Interviewer: An arginine on one strand of the target faces both acidic and basic residues of our antibody Fv. The target is a transcription regulator from Gemmatimonadota, a PadR N-terminal domain-containing protein.

Its sequence is: MGGTSYLGEFEHMVLAAVLRLGQQAYGSAIIREIQRETGRRVPSGSLSVTLDRLETKGHLRSRMGSPDPNRGGRPKRFVTVTEAGLQAIREARTAMLNLWSGLETRLDQS

The starting Fv is: VH: EVQLVESGGGLVQPGRSLRLSCTASGFTLSLYYMDWVRQAPGKGLEWVAEIRKQALTIHTEYAESVKGRFTISRDDSKSIVYLQMNSLRTEDTALYYCTRQKLVPIGGKFYDGMDVWGKGTTVTVSS VL: DIQMTQSPSSVSASVGDRVTITCRASQSVSSYLNWYQQKPGKAPKLLIYKASILHSGVPSRFSGSGSGTDFTLTISSLQPEDFASYFCQQSYFIKLTFGGGTKVEME

Backbone model:
Amino acid sequence: MGGTSYLGEFEHMVLAAVLRLGQQAYGSAIIREIQRETGRRVPSGSLSVTLDRLETKGHLRSRMGSPDPNRGGRPKRFVTVTEAGLQAIREARTAMLNLWSGLETRLDQS
Amino acid sequence: EVQLVESGGGLVQPGRSLRLSCTASGFTLSLYYMDWVRQAPGKGLEWVAEIRKQALTIHTEYAESVKGRFTISRDDSKSIVYLQMNSLRTEDTALYYCTRQKLVPIGGKFYDGMDVWGKGTTVTVSS
Amino acid sequence: DIQMTQSPSSVSASVGDRVTITCRASQSVSSYLNWYQQKPGKAPKLLIYKASILHSGVPSRFSGSGSGTDFTLTISSLQPEDFASYFCQQSYFIKLTFGGGTKVEME
Repeated sequence: MGGTSYLGEFEHMVLAAVLRLGQQAYGSAIIREIQRETGRRVPSGSLSVTLDRLETKGHLRSRMGSPDPNRGGRPKRFVTVTEAGLQAIREARTAMLNLWSGLETRLDQS
Repeated sequence: EVQLVESGGGLVQPGRSLRLSCTASGFTLSLYYMDWVRQAPGKGLEWVAEIRKQALTIHTEYAESVKGRFTISRDDSKSIVYLQMNSLRTEDTALYYCTRQKLVPIGGKFYDGMDVWGKGTTVTVSS
Repeated sequence: DIQMTQSPSSVSASVGDRVTITCRASQSVSSYLNWYQQKPGKAPKLLIYKASILHSGVPSRFSGSGSGTDFTLTISSLQPEDFASYFCQQSYFIKLTFGGGTKVEME
């Protein structure tokens, strides 16, 4: 079941970060993981919109953590990658690697 | 036919351990979220723990009353879900049910409900 | 943890009566609300999921409504087999919670 909608670059990064974090995948953790691994700064608003889009596409599922007094009662949003999400990221990775095929040598010669 | 059969209950003293087993048949365990729910004599239902396998990751959650003492696990090849109960207390006395979560995609979201229940296994913690 | 408050805790009713049970969540659970029926000595059975959708095989005299914090289970015309305990349960939050239950018993 390939996706009928393609992953954007940031959607791909978010899904990968969620997979890397496993059970600890929530907003600020995802931001830290992407920044740690890629150096890219991630505004919290951009992440929230992307999580919503990925859930609407069926690639993520959310459940809310307990209300947290240290966060003004705001619960963390925990996300997991669905089987459809896993398939989507596999396809995106394969397509990108196909585009990279043969470029490594040419880039080294420049 | 879909069935869940719990076993491993019994009478134990406070501070001891028990392991409950839930044997699943008639469906592929790895495709479903599985929960433990308990009911003390004459009382209502209390959720205890959930285990879900999603993508490549196992996720577990626990009621606050059992966190740190109970561990839920699964063996998909044997179609069994376990509940390891350590440091048992008298307030853990209950009938323990194994349940299966139904997942229904609606409007880009997933809704659930415990659509299959076992008969339960009784745990009595008493000096 | 989120609290689910059912009322009434019990109701005495006769066959043919309309019975209404309420469930209130301490915070919004959107439409992530289920209802279960439990007869004495038996395991619970799923009646309703997503606040209002009947589970397969559930008679049409059962209906559910509500969203957010306030939910209602209605039995339009009580039958002898409907004398039981009823529980609501939310699954919006990662830790699931049940309401305290409502016992429907013969008057």

Designer: That is target R63, numbering sequentially along each chain. It forms salt bridges with VH E50 and D112, with VH R52 nearby. All structures and binding effects here are computed estimates, untested by experiment.

Interviewer: The first step is I to L at position 94 of VL, in CDR-L3. Isoleucine rests against target R63, M64 and F78, with a backbone hydrogen bond to M64. Does the variant retain less affinity than the start?

Designer: No, it is predicted to hold more, and becomes the incumbent, the design we build on. The contacts are unchanged, so leucine's different branching may simply fit better.

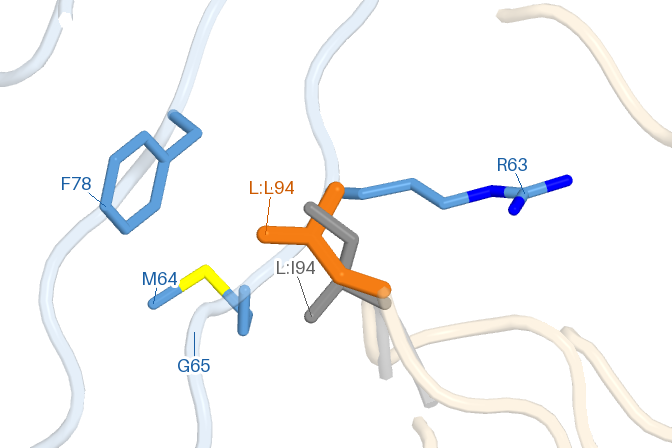
I to L at VL position 94, with the old side chain gray, the new one orange, and target R63, M64 and F78 blue. These views use one predicted model apiece and draw its polar contacts as dashes; the discussion ignores those that don't recur across predictions.

Interviewer: VL Y92 touches target M64 and hydrogen-bonds to it, backbone to backbone. Would Y to F at position 92 make a stronger or weaker candidate?

Designer: Neither; it is modeled as equivalent, and the incumbent stays. The contacts persist, suggesting the hydroxyl adds little.

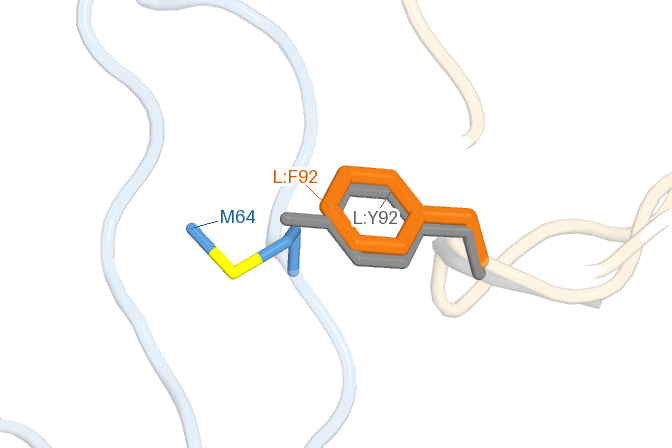
Y to F at VL position 92, beside target M64.

Interviewer: In CDR-H2, VH H59 lies against target G22, Q23 and T80. Should I expect H to K at position 59 to leave binding intact, or change it?

Designer: Expect a large change for the worse. The complex cannot be placed reliably, so lysine's contacts are unknown. A flexible, charged chain may be a poor substitute for a compact ring.

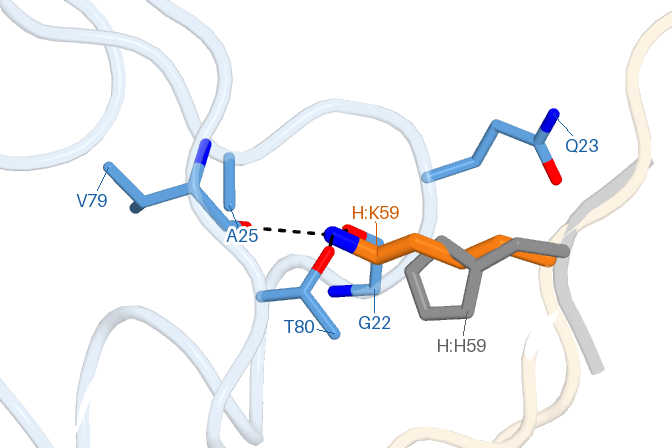
H to K at VH position 59, near target G22, Q23 and T80.

Interviewer: VH Q54 touches target T80 and V81, hydrogen-bonding to the latter's backbone. True or false: Q to F at position 54 would boost affinity.

Designer: False; predicted affinity stays about level, so glutamine remains. Phenylalanine touches only T80, and VH A55 loses contact with V81. Perhaps the ring's packing offsets those losses.

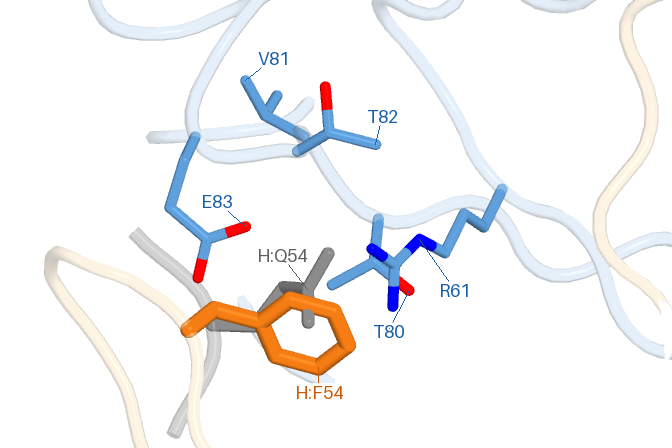
Q to F at VH position 54, with target T80, V81 and T82.

Interviewer: VL F93 sits against target M64 and P75. Does F to E at position 93 leave less affinity than the incumbent has?

Designer: Yes, far less by prediction, with no dependable binding arrangement. A carboxylate probably suits those nonpolar neighbors badly.

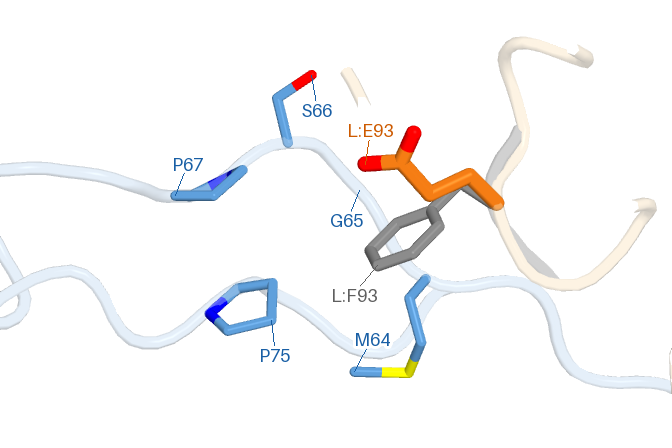
F to E at VL position 93, near target M64, P67 and P75.

Interviewer: Would F to Y at position 93 of VL, at that same M64 and P75 contact, make a stronger or weaker candidate?

Designer: Neither; it computes as equivalent, and phenylalanine stays. Tyrosine keeps M64 and trades P75 for target P67, so the retained ring seems to do similar work.

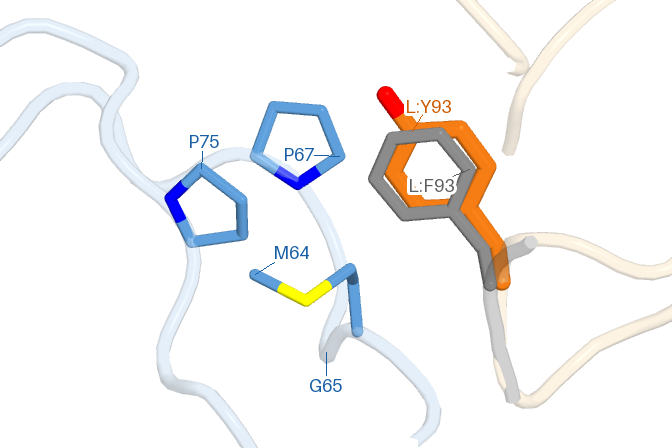
F to Y at VL position 93, with target M64, P67 and P75.

Interviewer: VL K95 just grazes target S66. Should K to R at position 95 leave binding intact, or change it?

Designer: Leave it intact, the prediction says, so the incumbent stands. Arginine also grazes S66, as seems reasonable for another long, positive side chain.

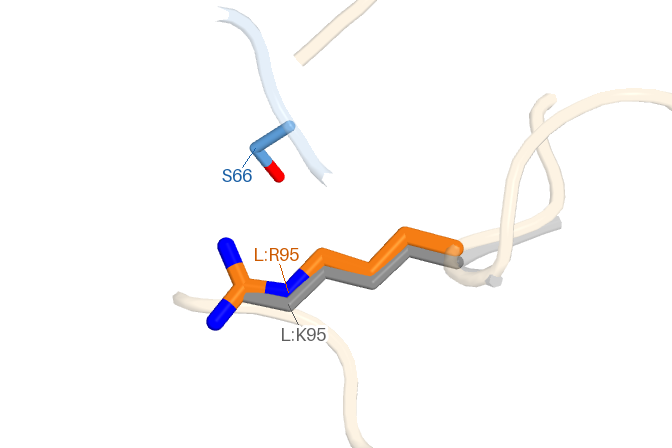
K to R at VL position 95, beside target S66.

Interviewer: VL L94 nestles against target R63, M64 and F78. True or false: L to W at position 94 would boost affinity.

Designer: False; predicted affinity falls steeply, and the binder's placement becomes uncertain. Tryptophan is probably too bulky here and could disturb the backbone hydrogen bond to M64.

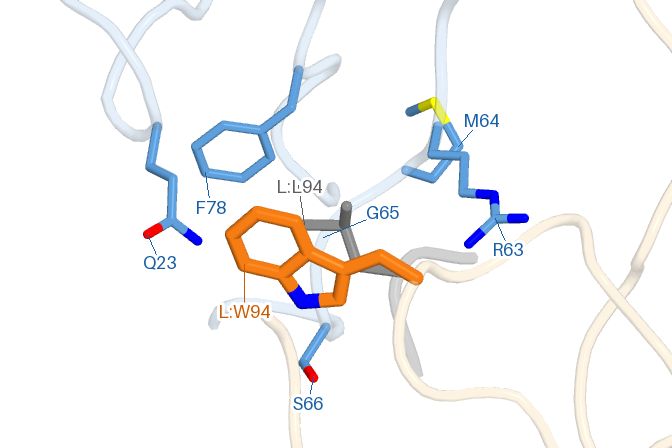
L to W at VL position 94, among target R63, M64 and F78.

Interviewer: VL L96 makes only glancing contact with target R63. Does the variant with L to Y at position 96 retain less affinity?

Designer: Yes, much less is predicted, and no trustworthy complex emerges. So slight a contact does not explain the loss, though a larger ring might crowd the loop.

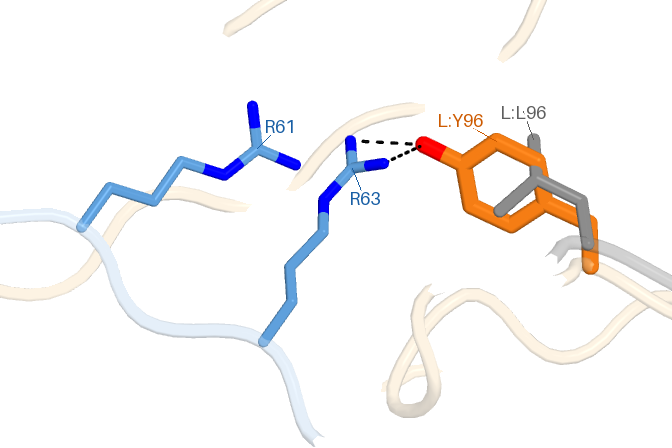
L to Y at VL position 96, near target R61 and R63.

Interviewer: Back at VL K95, which brushes target S66, would K to Y at position 95 make a stronger or weaker candidate?

Designer: Far weaker, it seems from modeling, with the binding geometry unresolved. Since arginine is tolerated, positive charge or flexibility may matter, but the contacts cannot settle that.

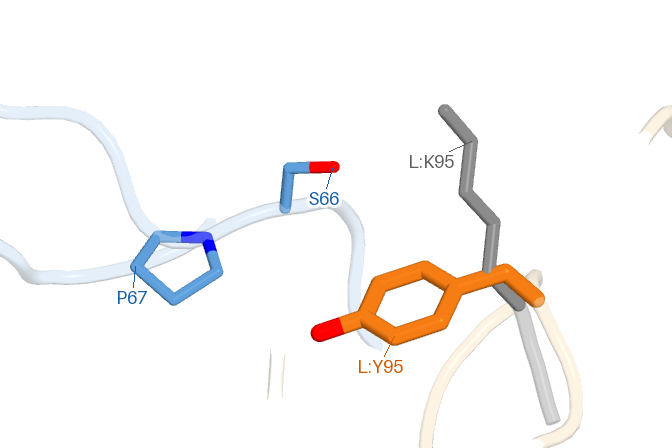
K to Y at VL position 95, with target S66 and P67.

Interviewer: Y to G at position 92 of VL removes the ring lying against target M64. Should I expect binding to stay intact or change?

Designer: Expect it to stay intact, with no change of incumbent. The packing goes but the backbone hydrogen bond survives, suggesting the ring is dispensable.

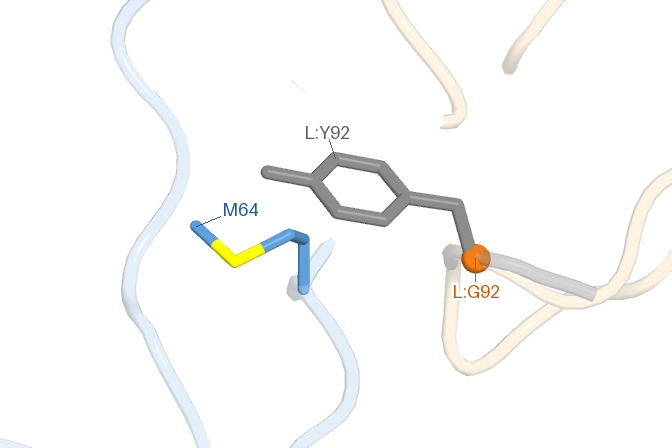
Y to G at VL position 92, beside target M64.

Interviewer: True or false: Y to N at position 92 of VL, replacing that same ring on M64, would boost affinity.

Designer: True, predicted affinity goes up, and VL N92 joins L94 in the incumbent. Asparagine keeps only the backbone hydrogen bond, just as glycine does, so the contacts leave the gain unexplained.

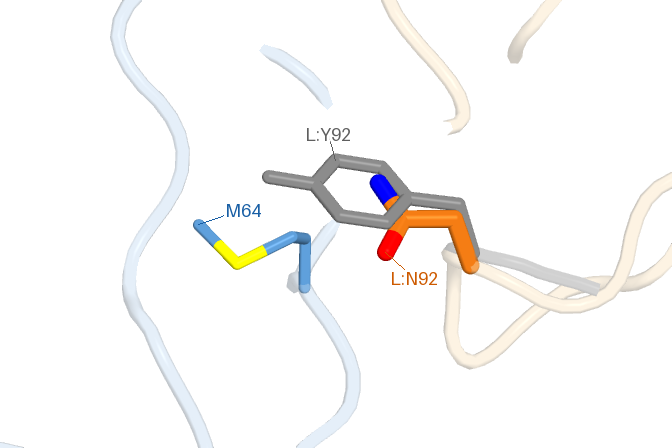
Y to N at VL position 92, next to target M64.

Interviewer: VL F93 still meets target M64 and P75. Does F to L at position 93 leave less affinity than the new incumbent has?

Designer: Yes, far less in the model, which finds no convincing fit. With tyrosine tolerated and both leucine and glutamate disfavored, this position appears to need an aromatic ring.

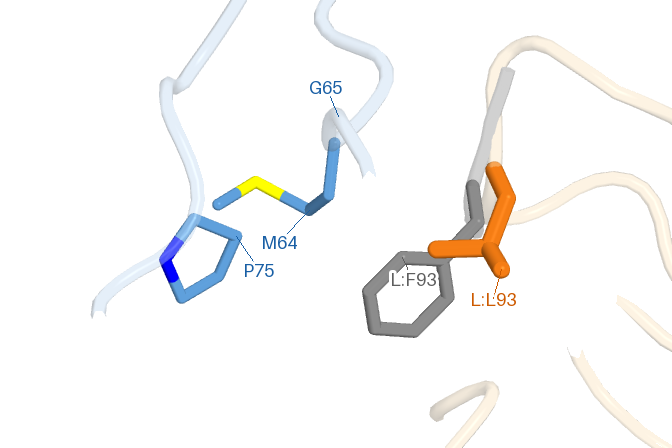
F to L at VL position 93, near target M64 and P75.

Interviewer: VL L94 now leans on target R63 and F78, its backbone still bonded to M64. Would L to G at position 94 make a stronger or weaker candidate?

Designer: Much weaker, by prediction, and too uncertain in placement to read contacts. Glycine removes the packing side chain and may loosen the loop. Taken with tryptophan, this suggests a medium size fits best.

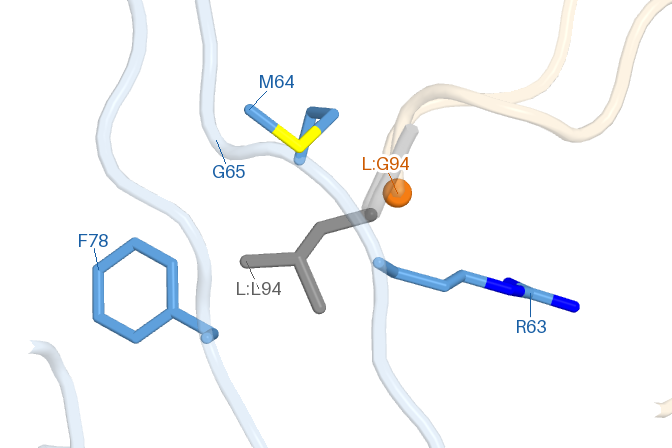
L to G at VL position 94, with target R63, M64 and F78.

Interviewer: In CDR-H2, VH A55 touches target L86, and its backbone hydrogen-bonds to target E83. Should A to Q at position 55 leave binding intact, or change it?

Designer: Change it, for the worse in the prediction. Glutamine keeps L86 but loses the E83 bond, and VH Y33 loses a hydrogen bond to target R61. The longer side chain may nudge the binder away from this helix.

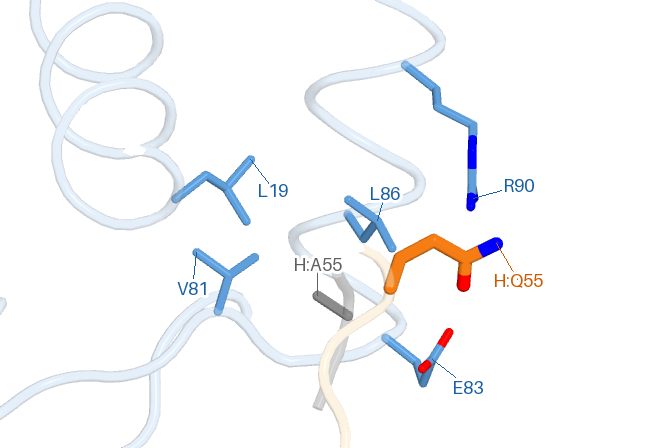
A to Q at VH position 55, near target V81, E83 and L86.

Interviewer: In CDR-H3, VH L103 scarcely reaches target R61. True or false: L to S at position 103 would boost affinity.

Designer: True, predicted affinity rises sharply, and this step is kept. Serine hydrogen-bonds to R61, and VH Y33 now packs against that arginine. A small hydroxyl probably suits its charged tip better than a hydrocarbon does.

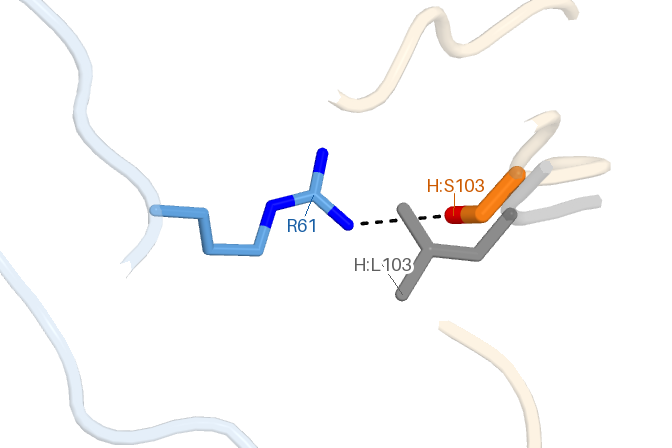
L to S at VH position 103, beside target R61.

Interviewer: Which design comes out best overall?

Designer: The one carrying VL N92, VL L94 and VH S103. It is predicted to bind far better than the start, with moderate confidence in the modeled interface.

Its sequence is: VH: EVQLVESGGGLVQPGRSLRLSCTASGFTLSLYYMDWVRQAPGKGLEWVAEIRKQALTIHTEYAESVKGRFTISRDDSKSIVYLQMNSLRTEDTALYYCTRQKSVPIGGKFYDGMDVWGKGTTVTVSS VL: DIQMTQSPSSVSASVGDRVTITCRASQSVSSYLNWYQQKPGKAPKLLIYKASILHSGVPSRFSGSGSGTDFTLTISSLQPEDFASYFCQQSNFLKLTFGGGTKVEME

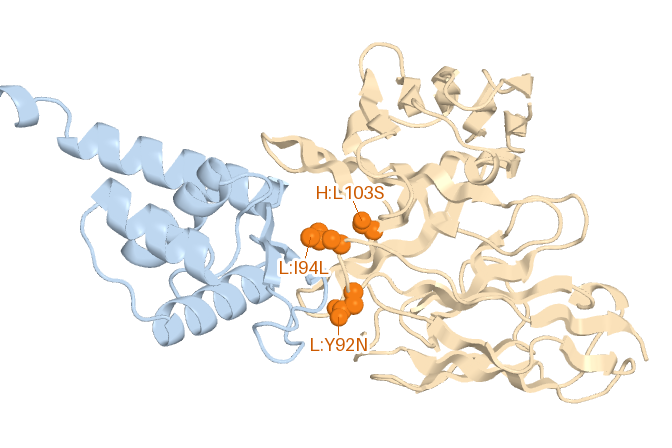
The whole final complex, with the target pale blue, the binder pale orange, and side chains that differ from the start as orange spheres.

Interviewer: So what does this target want from a binder?

Designer: The predictions favor acidic and polar partners for its strand arginines: VH E50 and D112 for R63, and VH D112 and a small hydrogen-bonding S103 for R61. The rings of VH Y33 and F110 also flank R61.

Along target M64, they favor backbone hydrogen bonds from VL positions 92 and 94. Asparagine does best of the residues tried at 92, an aromatic ring suits 93, and a medium aliphatic side chain, preferably leucine, suits 94. In VH, they favor a small alanine at 55 against target L86 and histidine at 59 beside target Q23.

They argue against nonaromatic residues at VL 93, extremes of size at VL 94, glutamine at VH 55 and lysine at VH 59. Tyrosine is also disfavored at VL 95 and 96, even though those positions hardly meet the target.